# Antibody substitutions against a HigA antidote protein

Target, a HigA-family addiction module antidote protein from Pseudomonadota: MRKTSRSRTTTKSAGVRTPTHRISTHPGEILKEEFLDPHGLSINRAASLMRVTADRVSKITRRERSITADTAMRLSRLLGTTAEFWLNLQMAYDLSKARQEIYKKVEREVIPLAEDVA

Starting antibody Fv, numbered sequentially along each chain: VH: QVQLQQSGPELVRPGVSVKISCKGSGHSFNHQSIHWVRQSHVKSLEWIGVILPTLGSTNYNQRFKGKATMTVDKSSSTAYLELARLTSEDSAIYYCSRRDFDYGGLKTYWGQGTTLTVSS VL: DIMLTQSPLSLPVSLGDQASISCRSSQGLLNDYGNSNLEWYLQKPGQSPKLLIYKVSDLASGVPDRFSGSGSGTDFILKISRVEAEDLGVYYCFQKYKKLGTFGGGTKLEIK

Co-folded model of the target and the binder:
């Protein structure tokens, strides 16, 4: 055994025998359940106030579209959050999904620069 | 460190109103939901309702409509619970709880509780 | 109104035992996303409640992995694989469905 892997620096999980490899909640679900519905804001009304199409907001809430920087800025202005709040949720979703779907492939295909391929 | 500081204990007579405060810190107040919960000997934990600071939107447990009024002051990051026409059945510890999402994970923060005693 | 019924009311254990606590809802809790927003809290004597588990089975930050949650439909279970002294107290389930929340009646985990 030459080197213990350093890949653990890419996860926020503190778990030793860690409990879950679950995908984080999509930010669109949080938008709908924690902001729009409790405030009584329809998708159409939110989109109108954000000056974007209803289709854009609808797809985000259906977990079919990512929150971009543009959307995050518009949501932050509308809802009084930071833009970082939305982008951090999106990052967590994207990384947790990739970890389940492609991480083993990446681990096999990409050798850390510090580990010699001898 | 984020902590919720509630106002101190109240001893009041039946029929009056009381207003309990819950002060938070930090810049994330506006995107957090704030829940109020009471705990008595007879009825464990009871959910009173939730207020969302952005617009002051509220959702109440039906049993507390007309009894409880939740408000927020965004400039001081403070939530308030007003209880009207108090009876001995309102004697309880009242908690505020702040709910937030951090990287998709739910976090909750709880105040220390405010003891309300309604005596005749 | 959704009612949550916990059982047992009191669960005496020895340290190191496995413990299981049940929470049953009066109706299904699935939201439009196929999730049940069912949470578990521990309240130690003299303290405020503390979140252990959310969305049925997701551990909250800092919660040891000896805690686990499961369930579907109307039946939900919290398990502790090896009870430690710090786990003693009253456990509550909580649901949030269509903007409204409800607590269960509580289960006291105590030493035999």
């Amino acid at each position: 055994m030459r080197k213990t892997s350093r890949s653990r620096t890419t996860t926020k999980s503190a778990g030793v025998r860690t409990p879950t490899h679950r995908i984080s909640t999509h930010p669109g679900e949080i938008l709908k359940e924690e902001f729009l519905d409790p405030h009584g804001l329809s998708i159409n009304r939110a989109a109108s106030l954000m000056r974007v199409t209803a289709d854009r907001v609808s797809k985000i809430t259906r977990r079919e579209r990512s929150i971009t920087a543009d959307t995050a800025m518009r949501l932050s202005r509308l809802l009084g959050t930071t833009a970082e709040f939305w982008l951090n949720l999106q990052m967590a979703y994207d990384l947790s999904k990739a970890r389940q779907e492609i991480y083993k492939k990446v681990e096999r295909e990409v050798i850390p620069l510090a580990e010699d391929v001898a | 460190q984020v902590q919720l500081q509630q106002s101190g204990p109240e001893l009041v007579r039946p029929g009056v109103s009381v207003k309990i405060s819950c002060k938070g810190s930090g810049h994330s107040f506006n995107h957090q939901s704030i829940h109020w919960v009471r705990q008595s000997h007879v009825k464990s934990l009871e959910w009173i309702g939730v207020i969302l600071p952005t617009l002051g939107s509220t959702n109440y447990n039906q049993r507390f409509k007309g009894k409880a009024t939740m408000t927020v002051d965004k400039s001081s990051s403070t939530a308030y619970l007003e209880l009207a026409r108090l009876t001995s059945e309102d004697s309880a510890i009242y908690y505020c709880s702040r709910r937030d999402f951090d990287y998709g994970g739910l976090k909750t923060y709880w105040g220390q509780g405010t003891t309300l005693t309604v005596s005749s | 109104d959704i009612m949550l019924t916990q059982s047992p009311l009191s669960l005496p254990v020895s340290l190191g035992d496995q413990a299981s606590i049940s929470c049953r809802s009066s109706q299904g809790l699935l939201n439009d996303y196929g999730n049940s927003n069912l949470e578990w809290y521990l309240q130690k004597p003299g303290q405020s409640p503390k979140l252990l588990i959310y969305k049925v089975s997701d551990l909250a930050s800092g919660v040891p992995d000896r805690f686990s949650g499961s369930g579907s439909g109307t039946d939900f279970i919290l398990k502790i694989s090896r009870v430690e002294a710090e786990d003693l107290g009253v456990y509550y389930c909580f649901q949030k469905y269509k903007k409204l929340g409800t607590f269960g009646g509580g289960t006291k985990l105590e030493i035999k």

All structures and binding effects described here came from computational prediction, not laboratory measurement.

## Variant 1

Heavy-chain H31M with light-chain Y33R and K55T underperformed the starting design in silico. In a shifted pose, Met31 touched target Leu79 instead of Phe35, Thr81 and Phe85, and Thr55 lost the hydrogen bond to target Thr25. Arg33 traded tyrosine's broad packing for a salt bridge to target Glu33, but lay near the like-charged Lys32. The starting design remained the incumbent, the best so far.

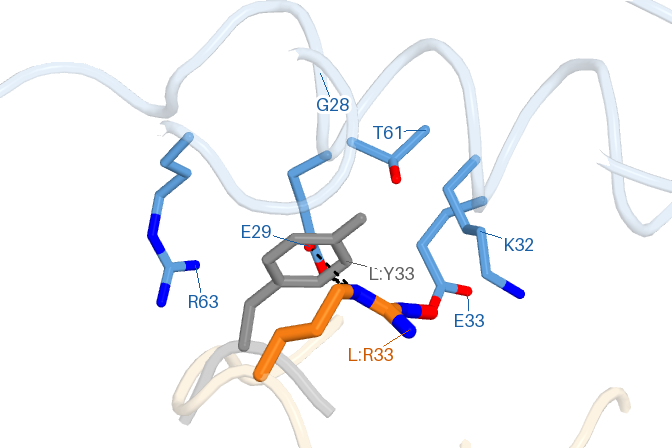
Light-chain Y33R near target Glu29, Lys32 and Glu33, with the old side chain gray, the new orange and target residues blue. Only one of the repeated predictions is pictured each time, with dashes for its possible hydrogen bonds; the text goes by what most predictions agree on, which may be fewer bonds.

## Variant 2

Heavy-chain S57Y with light-chain S57E and K99R left the modelled interface about as good, so the incumbent stayed. The pose moved, and Tyr57 lay against target His39 and Leu41 without serine's hydrogen bond. Glu57 and Arg99 lost hydrogen bonds to target Arg22 and Asp37, respectively.

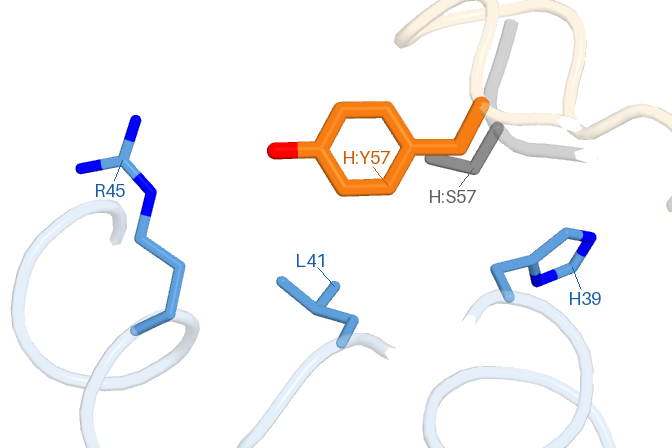
Heavy-chain S57Y near target His39 and Leu41, with the old binder overlaid on the new pose.

## Variant 3

Light-chain D58Y was expected neither to help nor to hurt, and was set aside. Tyrosine gave up aspartate's salt bridge to target Arg22 but still rested against it, suggesting that this charge pair was dispensable.

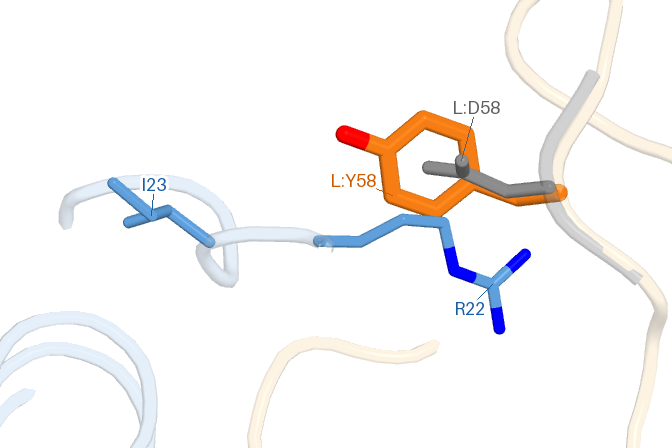
Light-chain D58Y beside target Arg22 and Ile23.

## Variant 4

With heavy-chain S57G and F101Y and light-chain Y33W, the modelled interface deteriorated. Gly57 had no side chain to lay against target His39, though its backbone hydrogen-bonded there. Tyr101 kept phenylalanine's contacts, while Trp33 lost packing on target Thr61. No single cause could be identified.

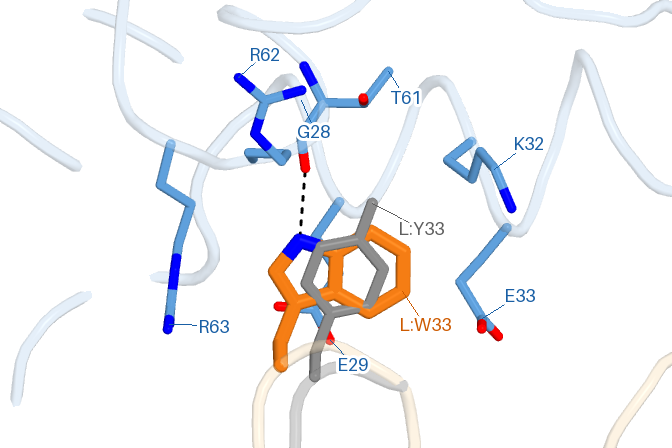
Light-chain Y33W among target Glu29, Lys32, Glu33, Thr61 and Arg63.

## Variant 5

Heavy-chain N30T and H31Y with light-chain K96R performed on a par with the incumbent in silico and were not retained. As the pose shifted, Thr30 only grazed target Gly80, and Tyr31 met target Gly80, Thr81 and Thr82 rather than histidine's partners Phe35 and Phe85. Arg96 preserved the salt bridge to target Glu34.

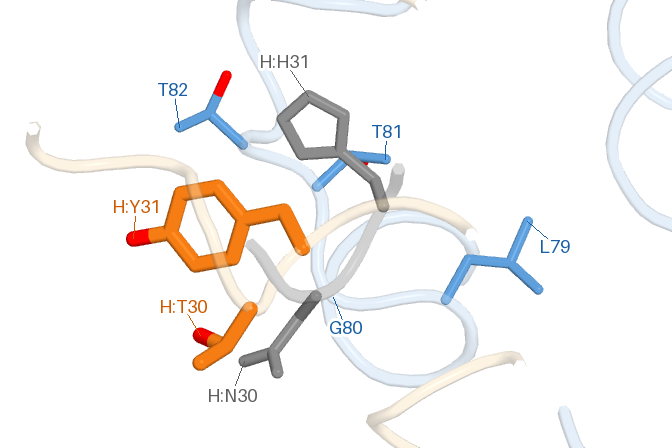
Heavy-chain H31Y and N30T near target Gly80, Thr81 and Thr82, with the old binder overlaid on the new pose.

## Variant 6

Heavy-chain L52Q and T54G with light-chain K96Q made binding less likely, by the model. Gln52 no longer covered target Pro38, Gly54 lost the hydrogen bond to target Leu79's backbone, and neutral Gln96 gave up the salt bridge to target Glu34. Any of these losses could have contributed.

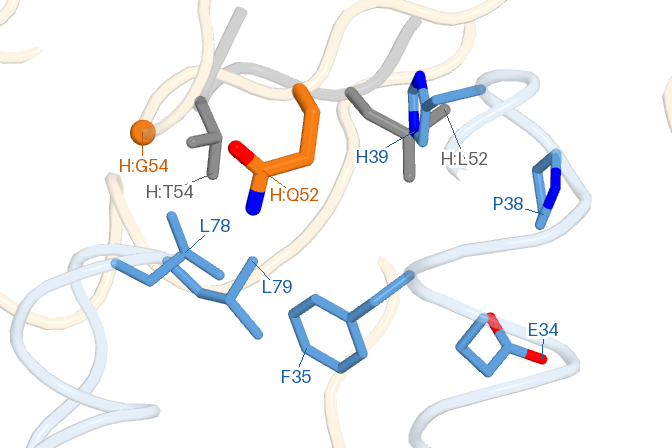
Heavy-chain L52Q and T54G near target Pro38, His39 and Leu79.

## Variant 7

Heavy-chain S57Q and N59I with light-chain N31H were expected to hurt greatly. Ser57 had hydrogen-bonded to target His39, whereas both asparagines had merely brushed the target. The model could not place this variant reliably, so no new contacts were available to explain the result.

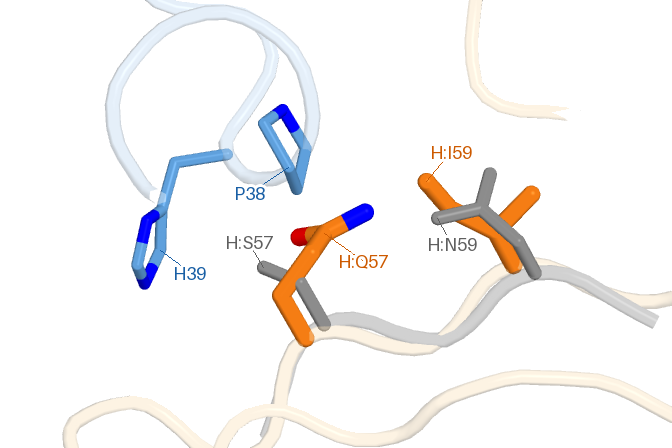
Heavy-chain S57Q and N59I with target Pro38 and His39.

## Variant 8

For heavy-chain Y103D with light-chain D58Q and L59V, predicted binding hardly changed, and the incumbent stood. Asp103 lost tyrosine's packing against target Asn88 and Met91, Gln58 touched target Arg22 without a salt bridge, and position 59 still lacked a stable contact. A new salt bridge from light-chain Lys55 to target Glu29 may have compensated.

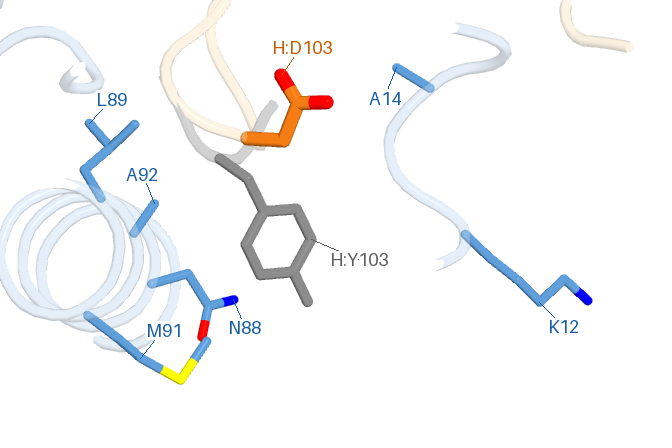
Heavy-chain Y103D near target Asn88, Met91 and Ala92.

## Variant 9

Heavy-chain H31Y alone outperformed the incumbent in silico and replaced it. This CDR-H1 tyrosine kept histidine's contacts with target Phe35, Thr81 and Phe85 and added Gly80. The larger ring probably covered this partly aromatic patch better, a fit it had not achieved in variant 5's shifted pose.

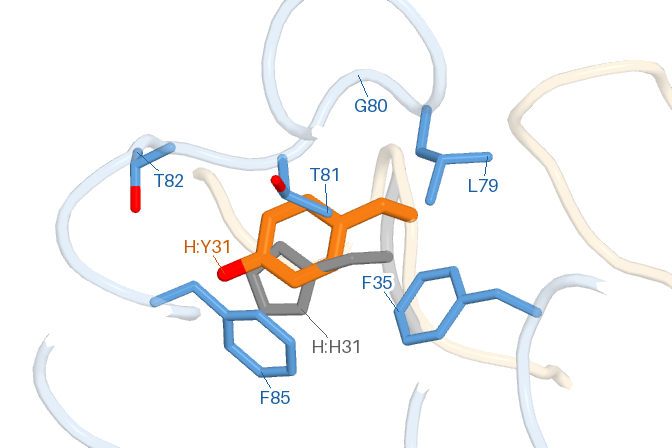
Heavy-chain H31Y beside target Phe35, Gly80, Thr81 and Phe85.

## Variant 10

The modelled interface deteriorated sharply with heavy-chain L52S. Serine gained a hydrogen bond to target His39 but lost leucine's contact with Pro38, as glutamine had earlier. Nonpolar coverage of the proline apparently mattered more here than an added polar bond.

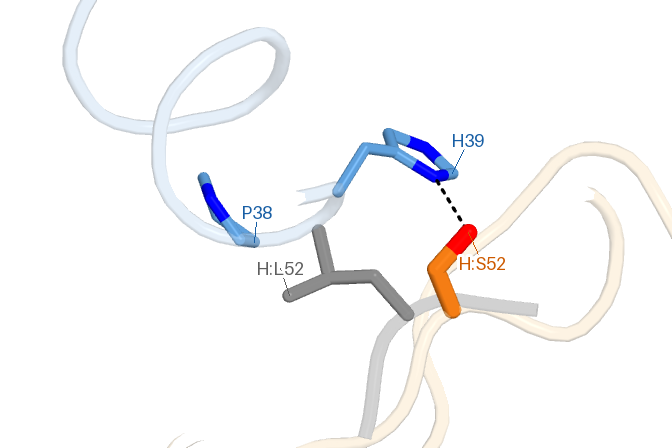
Heavy-chain L52S near target Pro38 and His39, with the old binder overlaid on the new pose.

## Variant 11

Heavy-chain Y103F and G104Y with light-chain L59D were expected to help, and all entered the incumbent. In CDR-H3, Phe103 left target Asn88 for a nonpolar patch of Pro19, Met91, Ala92 and Leu95, while Tyr104 only skimmed the target. Where leucine had held no lasting contact, Asp59 formed salt bridges with target Arg17 and Arg22. Both the packing and the charge pairing were plausible contributors.

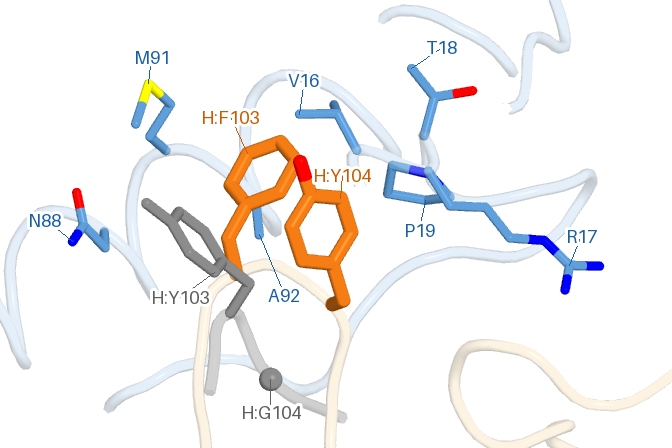
Heavy-chain Y103F and G104Y near target Thr18, Pro19, Met91 and Ala92.

## Variant 12

Light-chain K99H made binding neither more nor less likely, by the model, and was dropped. Lysine had touched target Asp37; histidine also reached Pro38 and hydrogen-bonded to Glu33's backbone. These extra contacts brought no evident benefit.

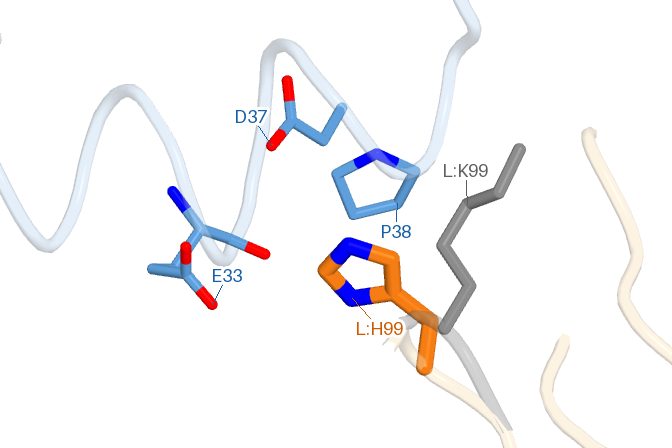
Light-chain K99H beside target Glu33, Asp37 and Pro38.

## Variant 13

The modelled interface improved with heavy-chain N30T and L52Y and light-chain D58Y, giving a new incumbent. Thr30 hydrogen-bonded to target Gly80's backbone, where asparagine had lost steady contact, and Tyr52 maintained coverage of target Pro38 and His39. Tyr58 exchanged the salt bridge to target Arg22 for a hydrogen bond to Ile23's backbone. The pose also shifted, moving heavy-chain Phe103 onto target Val16, Arg17 and Thr18. N30T and D58Y had appeared in neutral variants, so the gain may have depended on context.

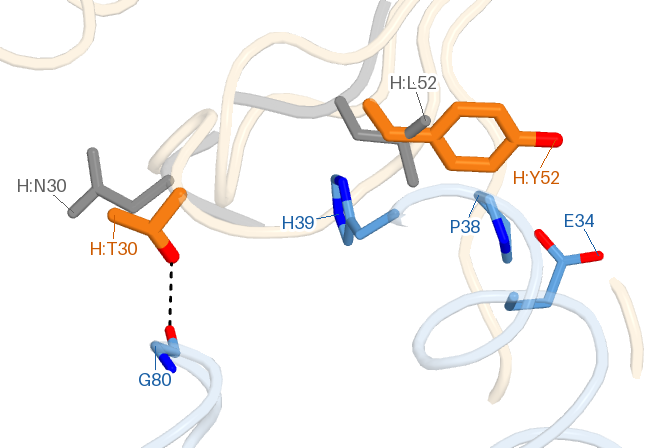
Heavy-chain L52Y and N30T near target Pro38, His39 and Gly80.

## Variant 14

Heavy-chain G56Y roughly matched the incumbent in silico and was not kept. Like glycine, tyrosine scarcely reached target His39, so its ring probably had little to engage.

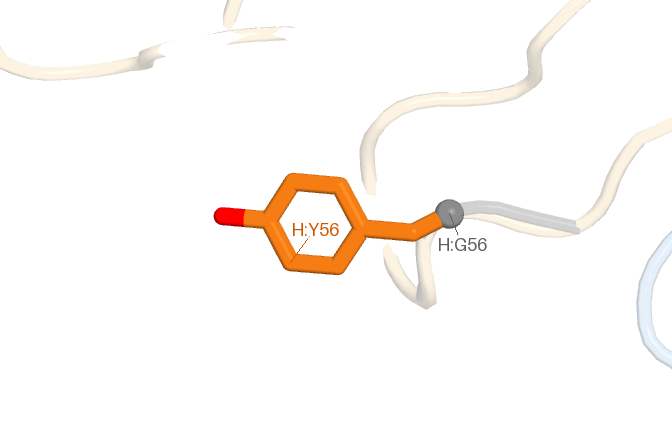
Heavy-chain G56Y, with no target residue near enough to be drawn.

## Variant 15

Heavy-chain Y52F, L55K and F103Q underperformed badly in silico. Phe52 still covered target Pro38 and His39, but Lys55 lost leucine's contact with His39, and Gln103 left target Val16, Arg17 and Thr18 for Asn88. In the altered pose, heavy-chain Thr30, Thr54 and Ser57 lost their hydrogen bonds. The damage could not be assigned to one substitution.

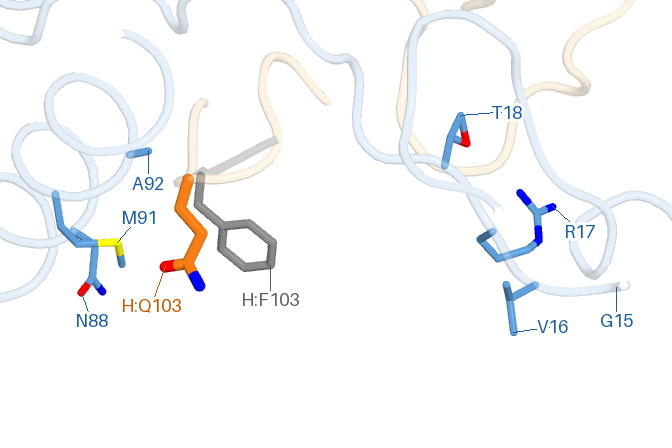
Heavy-chain F103Q with target Val16, Arg17, Thr18 and Asn88.

## The final design

Variant 13 was the overall best, carrying heavy-chain N30T, H31Y, L52Y, Y103F and G104Y and light-chain D58Y and L59D. Its interface was confidently predicted, and by the model it was far more likely to bind than the starting design.

Final sequence: VH: QVQLQQSGPELVRPGVSVKISCKGSGHSFTYQSIHWVRQSHVKSLEWIGVIYPTLGSTNYNQRFKGKATMTVDKSSSTAYLELARLTSEDSAIYYCSRRDFDFYGLKTYWGQGTTLTVSS VL: DIMLTQSPLSLPVSLGDQASISCRSSQGLLNDYGNSNLEWYLQKPGQSPKLLIYKVSYDASGVPDRFSGSGSGTDFILKISRVEAEDLGVYYCFQKYKKLGTFGGGTKLEIK

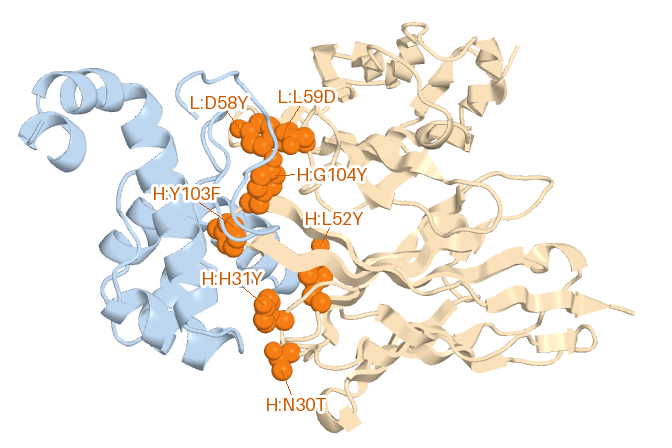
The final complex, with the target pale blue, the binder pale orange and substituted side chains as orange spheres.

## What the predictions favored

The clearest preferences were in the heavy chain: tyrosine at 31 against target Phe35 and Phe85, and leucine or tyrosine at 52 over target Pro38 and His39. The best design supported these with Leu55 against His39, small hydroxyl side chains at 30, 54 and 57 for hydrogen bonds, and aromatic rings at 101, 103 and 104, although those positions were never tested singly.

In the light chain, the favored design kept Tyr33 across target Glu29, Lys32, Glu33, Thr61 and Arg63, with Lys55 hydrogen-bonded to target Thr25. It met target Arg22 with a ring at 58 and an acid at 59.

The predictions argued most directly against a small polar residue at heavy-chain 52. Combined substitutions also cautioned against replacing light-chain Tyr33 or stripping contacts around target His39 and Leu79. Extra bulk at heavy-chain 56 and extra contacts at light-chain 99 offered no predicted gain.